# Lecture notes: an antibody Fv against an acetyl-CoA acetyltransferase

The target is a protein annotated as acetyl-CoA acetyltransferase, from Acetobacteraceae; the sequence shown may be only one domain of it. The binder is an antibody Fv, a heavy and a light variable domain. Nothing described here was made or tested in a laboratory: structures and binding effects alike are computed predictions.

Target sequence: MALTLQSAPAIATTVHSSDDAAVKAVTEQFATDLAKGDLKAISLLYTGDAKLLPPNATAISGRAAILTYFKKNLRPDLVARAKFSHYEIYGGGDAATSMSEMEMYDGKGRVVERGRQIIVLIKQGGEWKIHRDMWSDNTPTMACN

Starting design: VH: EVQLVESGGGLIQPGGSLRLSCAASGFTDDDDEGSWVRQAPGKGLEWVSVIYSVGSTYYADSVKGRFTISRDNSKNTLYLQMSSLRAEDTAVYYCARLTFTLDYYWGQGTMVTVSS VL: DIQMTQSPFTLSASVGDRVTITCRASQSIGLPYNWYQQKPGKAPKLLIYAADDRASGVPSRFSGSESGTDFTLTISSLQPEDFATYYCQQFPNDPWTFGQGTKVEIK

Predicted structure:
Amino acid sequence: MALTLQSAPAIATTVHSSDDAAVKAVTEQFATDLAKGDLKAISLLYTGDAKLLPPNATAISGRAAILTYFKKNLRPDLVARAKFSHYEIYGGGDAATSMSEMEMYDGKGRVVERGRQIIVLIKQGGEWKIHRDMWSDNTPTMACN
Amino acid sequence: EVQLVESGGGLIQPGGSLRLSCAASGFTDDDDEGSWVRQAPGKGLEWVSVIYSVGSTYYADSVKGRFTISRDNSKNTLYLQMSSLRAEDTAVYYCARLTFTLDYYWGQGTMVTVSS
Amino acid sequence: DIQMTQSPFTLSASVGDRVTITCRASQSIGLPYNWYQQKPGKAPKLLIYAADDRASGVPSRFSGSESGTDFTLTISSLQPEDFATYYCQQFPNDPWTFGQGTKVEIK
Repeated sequence: MALTLQSAPAIATTVHSSDDAAVKAVTEQFATDLAKGDLKAISLLYTGDAKLLPPNATAISGRAAILTYFKKNLRPDLVARAKFSHYEIYGGGDAATSMSEMEMYDGKGRVVERGRQIIVLIKQGGEWKIHRDMWSDNTPTMACN
Repeated sequence: EVQLVESGGGLIQPGGSLRLSCAASGFTDDDDEGSWVRQAPGKGLEWVSVIYSVGSTYYADSVKGRFTISRDNSKNTLYLQMSSLRAEDTAVYYCARLTFTLDYYWGQGTMVTVSS
Repeated sequence: DIQMTQSPFTLSASVGDRVTITCRASQSIGLPYNWYQQKPGKAPKLLIYAADDRASGVPSRFSGSESGTDFTLTISSLQPEDFATYYCQQFPNDPWTFGQGTKVEIK
């Protein structure tokens, strides 16, 4: 009698753990660098030809333009900390997506932005980098209903 | 002190080819973006091409398929290979480099004249 | 495709005058414009980046502002060295797009 080893299809719990952690770590590094006010370090998490896709505005293309955007919009008196939660990570190998919920806080700990983010990441030189970064703005939708 | 020096301009017949070079000195950051911008005599500035730090490139429609931007970080040099040149390509060609410290550097330009 | 309309094309002014140059975008943009000065036979020089940040070494008489899709360069008191051509530029999107230019001439 042959012992048949049959398993249910793996649902990313056994195969993707190292890629998922590495992909998540990029967004966690964004939060770490923001808390330090290190906007150049944040821009280096992006590919050189990355795009930001903010709500209600044209795309921002290239790491230098992205750094310029961050200098205007992530000033310490506007945004001091970020929190990312409820990660959903798909893919691996050389390309991945990460979806998360985000909250941004000012220097007094008040929430100044809430949203959902989806990012496309690619692996460059063994490192995961953000290639596309799109988010929605869900800040004070609760006041309407 | 950062300097950008363009070279390789000159007089060429229509259909000819030229390679422009832009050598940088005092500039060691290879995370920068490189661009070519041209100015026809008596006219305004026209963007030609960009190369991002990771090597991806984009071109104005007027030169796409005829011009190729490239860079050699070991020589700190930006290139523009021009082919199938036309009279409307006659211009001063400037190189420009934008660093992650948001410093903008421009060369003094090199003249390309395309005529019979 | 973002189109930019720069005005005026030519401006005559005297030393000491306040000079205003406007560049209008055809649609909302993610980042504000840059401003350049160019003198005859010279490369462009960055004056203002991202609508209102003066580049290093640029005199305080130069300032930039934005309102909606309108971007304005102001020279508060024109000096002899300011007679030049000025260009706005859309920086954050590919391709880089320049305005048509404004020549500031001595009256």

Residues are numbered sequentially along each chain, so antibody positions may differ from standard schemes.

The site combined helices, strands and a loop. Target Lys40, Lys51, Arg63, Lys71 and Lys72 made much of it positively charged, with target Asp49 as a negative exception. Between the charges lay smaller or greasier surface: target Leu44, Ile60, Ala64, Ala65 and Tyr69.

In the starting design, heavy Asp31 formed a salt bridge with target Arg63, and light Asp52 and Asp53 did the same with target Lys72. Heavy Tyr52, Val54 and Ser56 lay around target Gly48 and Asp49. Heavy Leu98, Phe100 and Leu102 covered the helix near target Ala64, while light Leu31 and Phe91 met target Ala65. Each round below altered the best design so far and was judged against it.

1. The first round tested light Phe91Ile/Asn93Ser, both in CDR-L3. Phe91 packed against target Ala64 and Ala65, while Asn93 made only slight contact with target Thr58, Ala59 and Ile60. The pair was predicted to impair binding severely, and the starting design was kept. The computed pose was too uncertain to describe new contacts. One possible reason is that isoleucine gave up the flat aromatic ring at 91, but the two mutations were not separated.

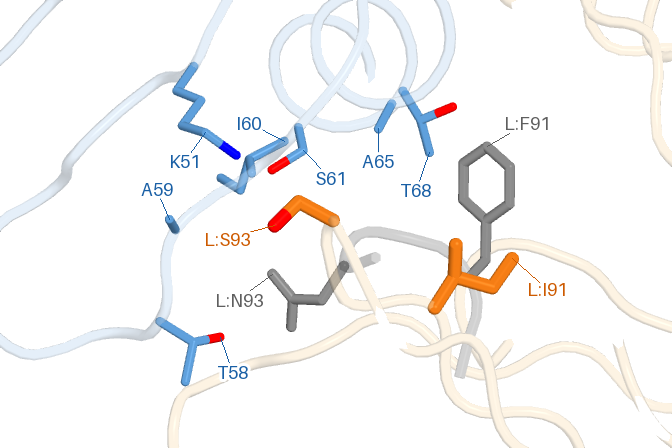
Light Phe91Ile and Asn93Ser, with the old side chains in gray, the new ones in orange, and target residues including Thr58, Ala59, Ile60 and Ala65 in blue. In every panel, a dashed line is a polar contact in that particular model; some don't hold up in repeat predictions, and the text doesn't count them.

2. This round paired heavy Leu98Thr/light Phe91Tyr, in CDR-H3 and CDR-L3. Heavy Leu98 packed on target Ala64; light Phe91 covered target Ala64 and Ala65. The pair ranked better, and both mutations were carried forward. Thr98 now only grazed target Ala64, and Tyr91 packed on target Ala65 alone. Elsewhere, the side chain of light Ser28 gained a hydrogen bond to the backbone of target Asn56. The contacts at the mutated positions did not explain the gain, and neither mutation can claim it alone.

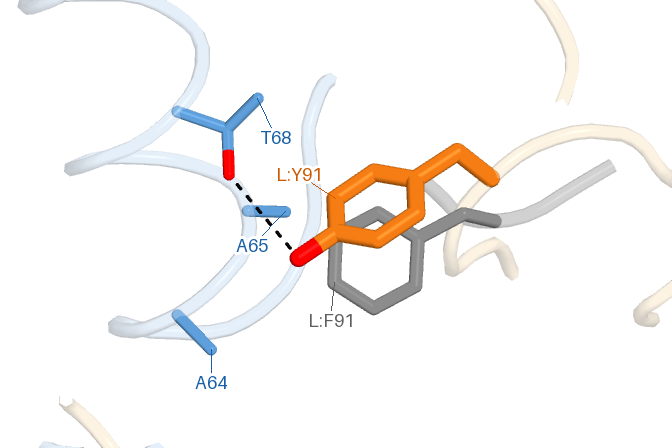
Light Phe91Tyr beside target Ala64, Ala65 and Thr68.

3. Next came heavy Val54Met/light Pro92Phe. Heavy Val54, in CDR-H2, packed on target Gly48 and Asp49; light Pro92, in CDR-L3, packed on target Ala65. The combination was expected to hurt binding badly and was dropped. No trustworthy arrangement emerged for either new side chain. Both replacements were larger than the originals, so crowding is a plausible cause, though the round could not show at which position.

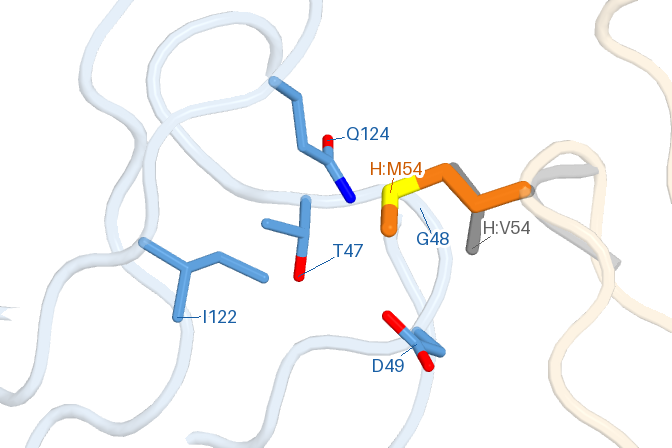
Heavy Val54Met near target Thr47, Gly48, Asp49, Ile122 and Gln124.

4. The mutations here were light Asp52Pro/Pro92Met. Asp52, in CDR-L2, held a salt bridge with target Lys72, and Pro92 packed on target Ala65. Together they were predicted to be harmful, so the best design so far stayed in place. Pro52 had no steady contact with the target. Met92 reached target Ile60 and Tyr69 and formed a backbone-to-backbone hydrogen bond with target Ser61. Light Glu66 picked up a salt bridge with target Lys72, but hydrogen bonds from light Ser28 and the backbone of light Ala50 were lost. Proline carries no charge to offer a lysine, which may be part of the reason.

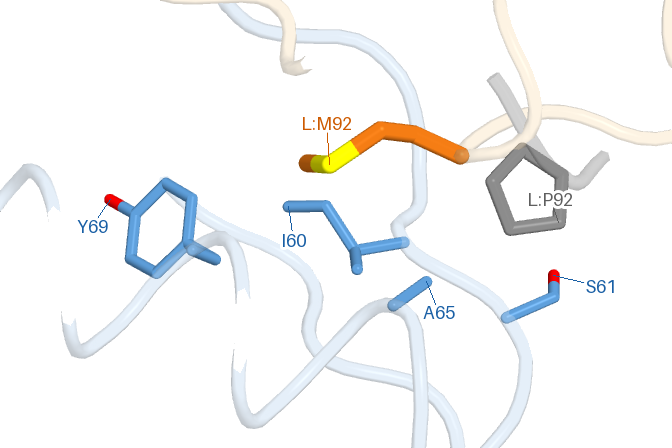
Light Pro92Met with target Ile60, Ser61, Ala65 and Tyr69.

5. Heavy Val54Asn was tried alone. Val54 sat in CDR-H2 against target Gly48 and Asp49, an oily side chain beside a charged one. The mutation was predicted to improve binding and was carried forward. Asn54 kept the packing and added a hydrogen bond with target Asp49. Around it, heavy Ser53 gained a hydrogen bond with target Arg63, heavy Tyr58 gained one with target Asp49, and heavy Glu33 packed on target Ala64. A likely reason is that a compact polar side chain suits an aspartate better than valine does.

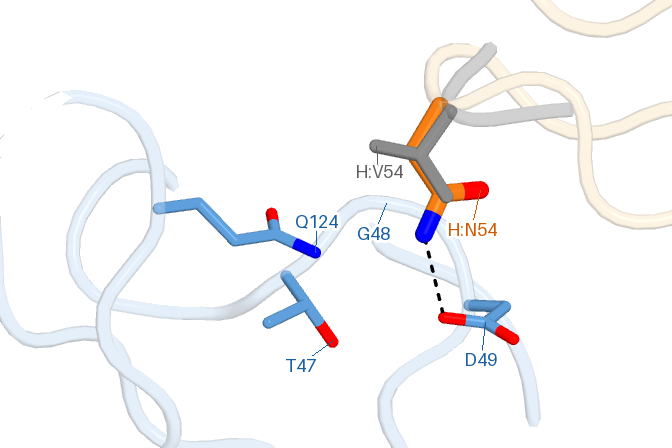
Heavy Val54Asn beside target Thr47, Gly48, Asp49 and Gln124.

6. Here heavy Phe100Leu/light Asp94Glu were made together. Heavy Phe100, in CDR-H3, packed on target Lys40, Arg63 and Ala64. Light Asp94, in CDR-L3, formed a salt bridge with target Lys51. The pair was predicted to boost binding, and both joined the best design so far. Leu100 kept those three neighbors and added target Leu44; Glu94 kept its salt bridge and added a hydrogen bond with target Ser61. Light Tyr49, Pro92 and Asn93 also gained packing, while heavy Glu33, Tyr58 and Leu102 each lost a contact. Leucine's match to greasy surface and glutamate's retained charge both fit the result, but their shares are unknown.

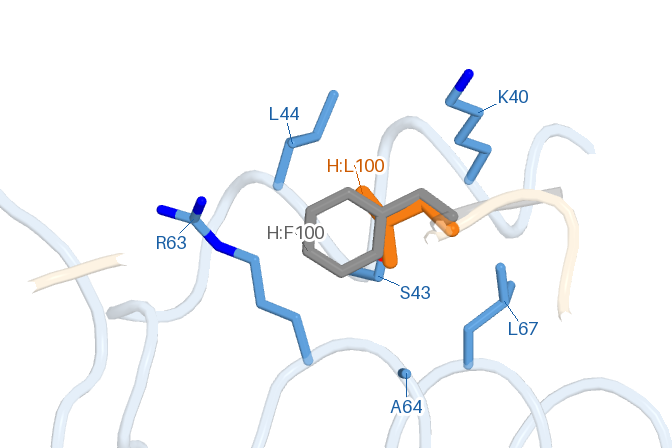
Heavy Phe100Leu among target Lys40, Ser43, Leu44, Arg63, Ala64 and Leu67.

7. The next mutations were light Pro32Ile/Pro92Ala. Pro32, in CDR-L1, had no steady contact with the target, whereas Pro92 packed on target Ile60, Ser61 and Ala65. The pair was predicted to be harmless, with no real change in rank, and was not adopted. Ile32 now packed on target Ile60, Ala65, Thr68 and Tyr69. Ala92 lost its side-chain packing but made a backbone-to-backbone hydrogen bond with target Ser61. Packing by heavy Leu100 on target Ala64 and by heavy Leu102 on target Lys71 disappeared, so gains and losses may have cancelled.

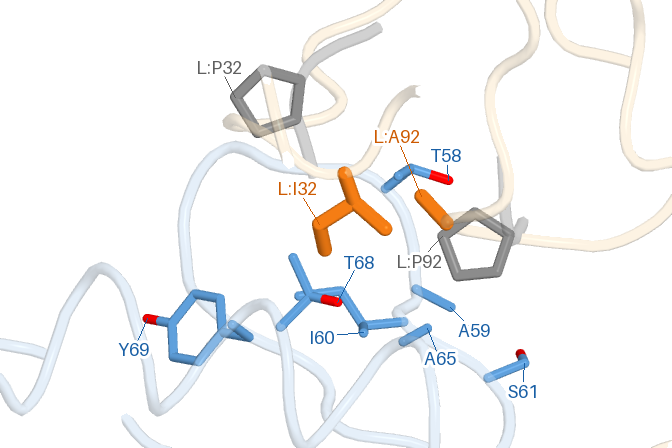
Light Pro32Ile and Pro92Ala near target residues including Ile60, Ser61, Ala65, Thr68 and Tyr69.

8. Light Pro92Phe was then examined by itself. Pro92 still packed on target Ile60, Ser61 and Ala65. The mutation ranked worse, and proline was retained. Phe92 packed on target Thr58, Ala59 and Ile60, with a backbone-to-backbone hydrogen bond to target Ser61. On the heavy chain, Asp32 replaced Asp31 as the partner of target Arg63, and the hydrogen bond from the side chain of Glu33 to the backbone of that arginine was lost. The bulk of phenylalanine probably disturbed a close fit.

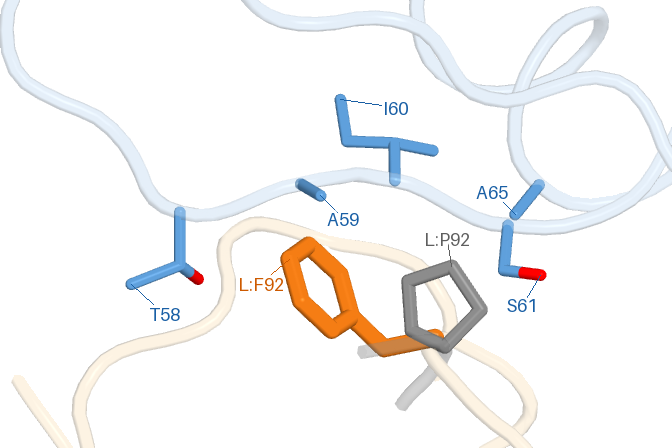
Light Pro92Phe with target Thr58, Ala59, Ile60, Ser61 and Ala65.

9. Light Ser28Arg was another single mutation. Ser28, in CDR-L1, used its side chain to hydrogen-bond the backbone of target Asn56, and its own backbone to bond the backbone of target Thr58. Predicted binding was essentially unchanged, so serine remained. Arg28 kept both bonds, added one to the backbone of target Pro55, and packed on target Ala57. These extra contacts brought no predicted gain, and the contacts do not say why.

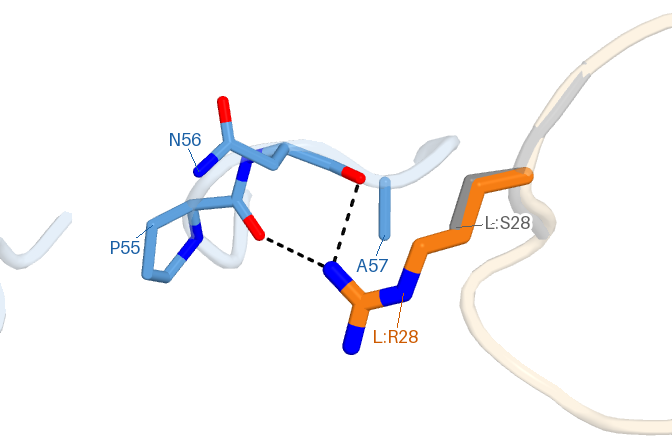
Light Ser28Arg beside target Pro55, Asn56 and Ala57.

10. Heavy Asn54Phe returned to CDR-H2. Asn54 packed on target Gly48 and Asp49 and hydrogen-bonded with that aspartate. The mutation was predicted to diminish binding, and asparagine stayed. Phe54 packed on target Thr47, Gly48 and Gln124 but lost its contacts with target Asp49. Its ring cannot replace the polar side chain's hydrogen bond, which probably mattered more than the added packing.

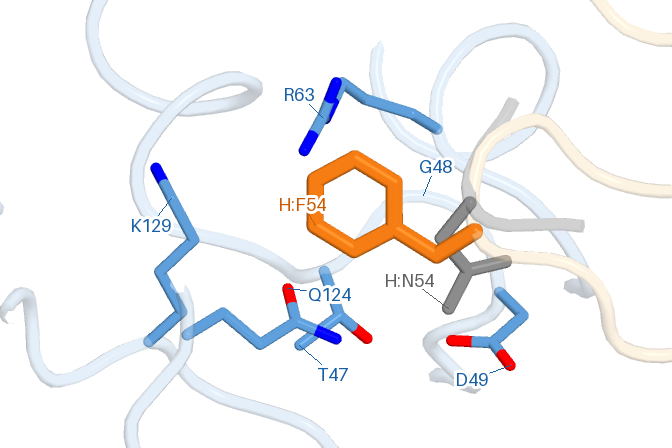
Heavy Asn54Phe near target residues including Thr47, Gly48, Asp49 and Gln124.

11. Light Tyr91Gly removed a whole side chain from CDR-L3. Tyr91 had packed on target Ala65. Even so, the change was predicted to be harmless, ranking about level, and tyrosine was kept. Gly91 made no steady contact, while light Leu31 gained packing on target Ile60. The likely inference is that the tyrosine's contact contributed little in this design.

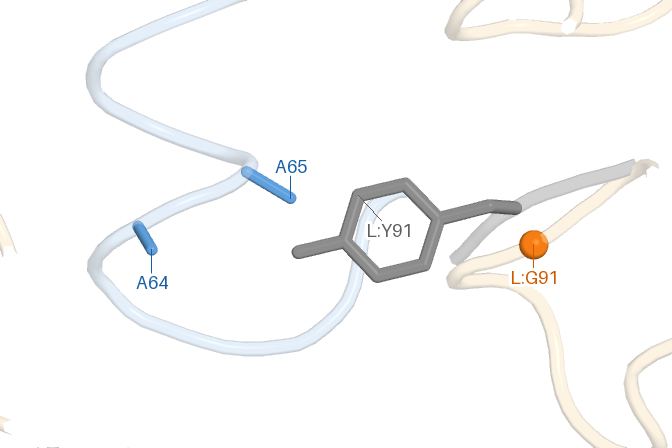
Light Tyr91Gly beside target Ala64 and Ala65.

12. This round joined heavy Glu33Arg/Leu100Gly. The side chain of Glu33, in CDR-H1, hydrogen-bonded the backbone of target Arg63 and Ala64. Leu100 packed on target Lys40, Leu44, Arg63 and Ala64. The pair was predicted to be very harmful and was rejected. The modelled pose was not reliable enough to assign new contacts. Arginine would place positive charge near target Arg63, and glycine has no side chain to pack; either could have contributed.

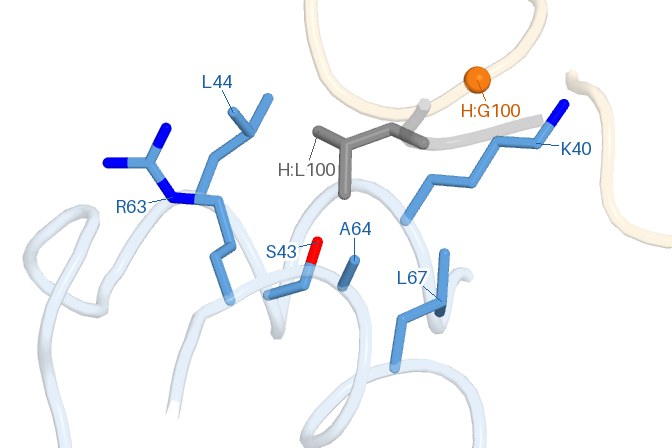
Heavy Leu100Gly among target Lys40, Ser43, Leu44, Arg63, Ala64 and Leu67.

13. Heavy Asp31Leu/light Asn93Ile followed. Heavy Asp31, in CDR-H1, packed on target Arg63 and formed a salt bridge with it. Light Asn93 packed on target Thr58, and its side chain hydrogen-bonded the backbone of target Ala59. The pair was expected to hurt, and both original residues stayed. Leu31 had no steady contact; Ile93 packed on target Ala59 without a hydrogen bond. Heavy Leu100 also lost packing on target Arg63 and Ala64. Two oily side chains had replaced polar ones, a plausible but undivided cause.

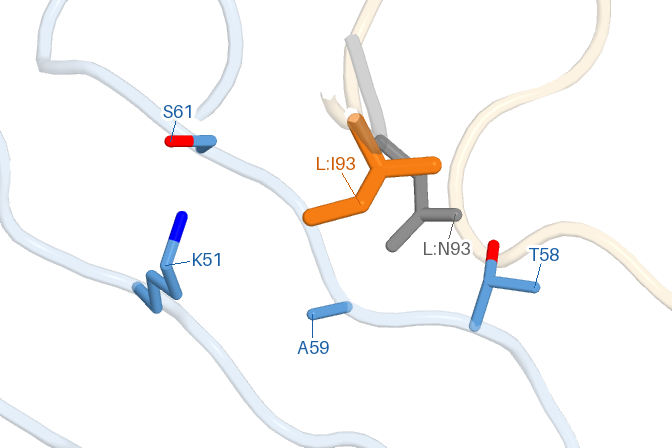
Light Asn93Ile with target Lys51, Thr58, Ala59 and Ser61.

14. Here light Ser28Arg/Pro92Tyr were combined. Ser28 held its two hydrogen bonds to the backbone of target Asn56 and Thr58, and Pro92 packed on target Ile60, Ser61 and Ala65. The pair ranked worse and was set aside. Arg28 lost steady contact with the target. Tyr92 gained hydrogen bonds with target Thr58 and packed on target Thr58, Ala59 and Ile60, yet heavy Asp31 lost its salt bridge with target Arg63. Since Ser28Arg alone had been neutral, suspicion falls on the bulky tyrosine, though an effect of the combination remains possible.

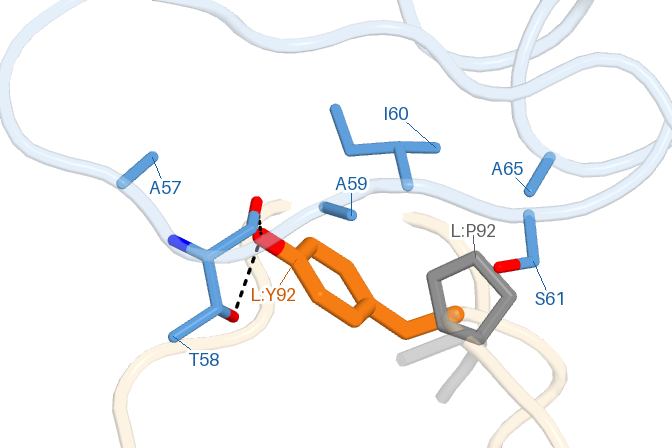
Light Pro92Tyr near target residues including Thr58, Ala59, Ile60, Ser61 and Ala65.

The best design overall was therefore the one reached in round 6, carrying heavy Leu98Thr, Val54Asn and Phe100Leu with light Phe91Tyr and Asp94Glu. It was predicted to bind far better than the starting design.

Final design: VH: EVQLVESGGGLIQPGGSLRLSCAASGFTDDDDEGSWVRQAPGKGLEWVSVIYSNGSTYYADSVKGRFTISRDNSKNTLYLQMSSLRAEDTAVYYCARTTLTLDYYWGQGTMVTVSS VL: DIQMTQSPFTLSASVGDRVTITCRASQSIGLPYNWYQQKPGKAPKLLIYAADDRASGVPSRFSGSESGTDFTLTISSLQPEDFATYYCQQYPNEPWTFGQGTKVEIK

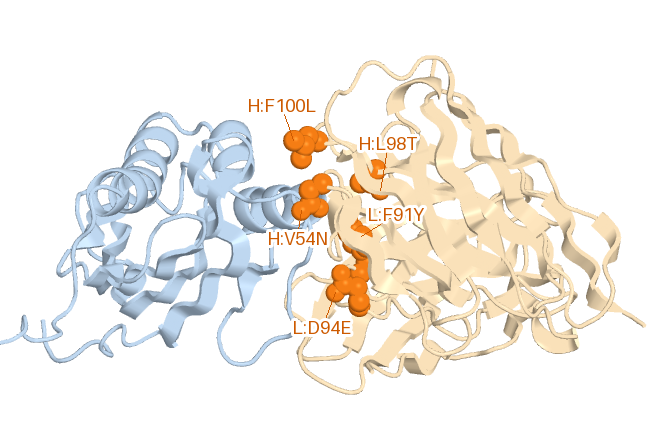
The whole final complex, with the target in pale blue, the binder in pale orange, and the side chains that differ from the start as orange spheres.

**What this target wants from a binder**

The predictions favor acidic side chains facing the target's basic patches: heavy Asp31 toward target Arg63, light Asp52 and Asp53 toward target Lys72, and light Glu94 toward target Lys51. Replacing Asp31 or Asp52 with an uncharged residue ranked worse, though each time with a second mutation; Asp53 was never changed.

The clearest lesson is at heavy 54, beside target Asp49. Compact, polar asparagine was favored over both valine and phenylalanine in single changes. At heavy 100, a medium-sized greasy side chain such as leucine suits target Leu44 and Ala64, but it was only tested alongside other mutations. Heavy Glu33 looks worth keeping, with the same caution.

At light 92, small residues are preferred. Phenylalanine ranked worse alone, and every round with a large side chain there lost ground, while alanine was tolerated beside Pro32Ile. Light Asn93 is best left polar, although serine and isoleucine were tried there only in pairs. Light 28 and 91 appear more forgiving: arginine and glycine, respectively, were neutral alone.

What to avoid, then, is bulk at light 92, oily side chains next to target Asp49, and the loss of acidic partners for the target's lysines and arginine. New contacts alone are no guarantee: several variants gained them and still ranked no better.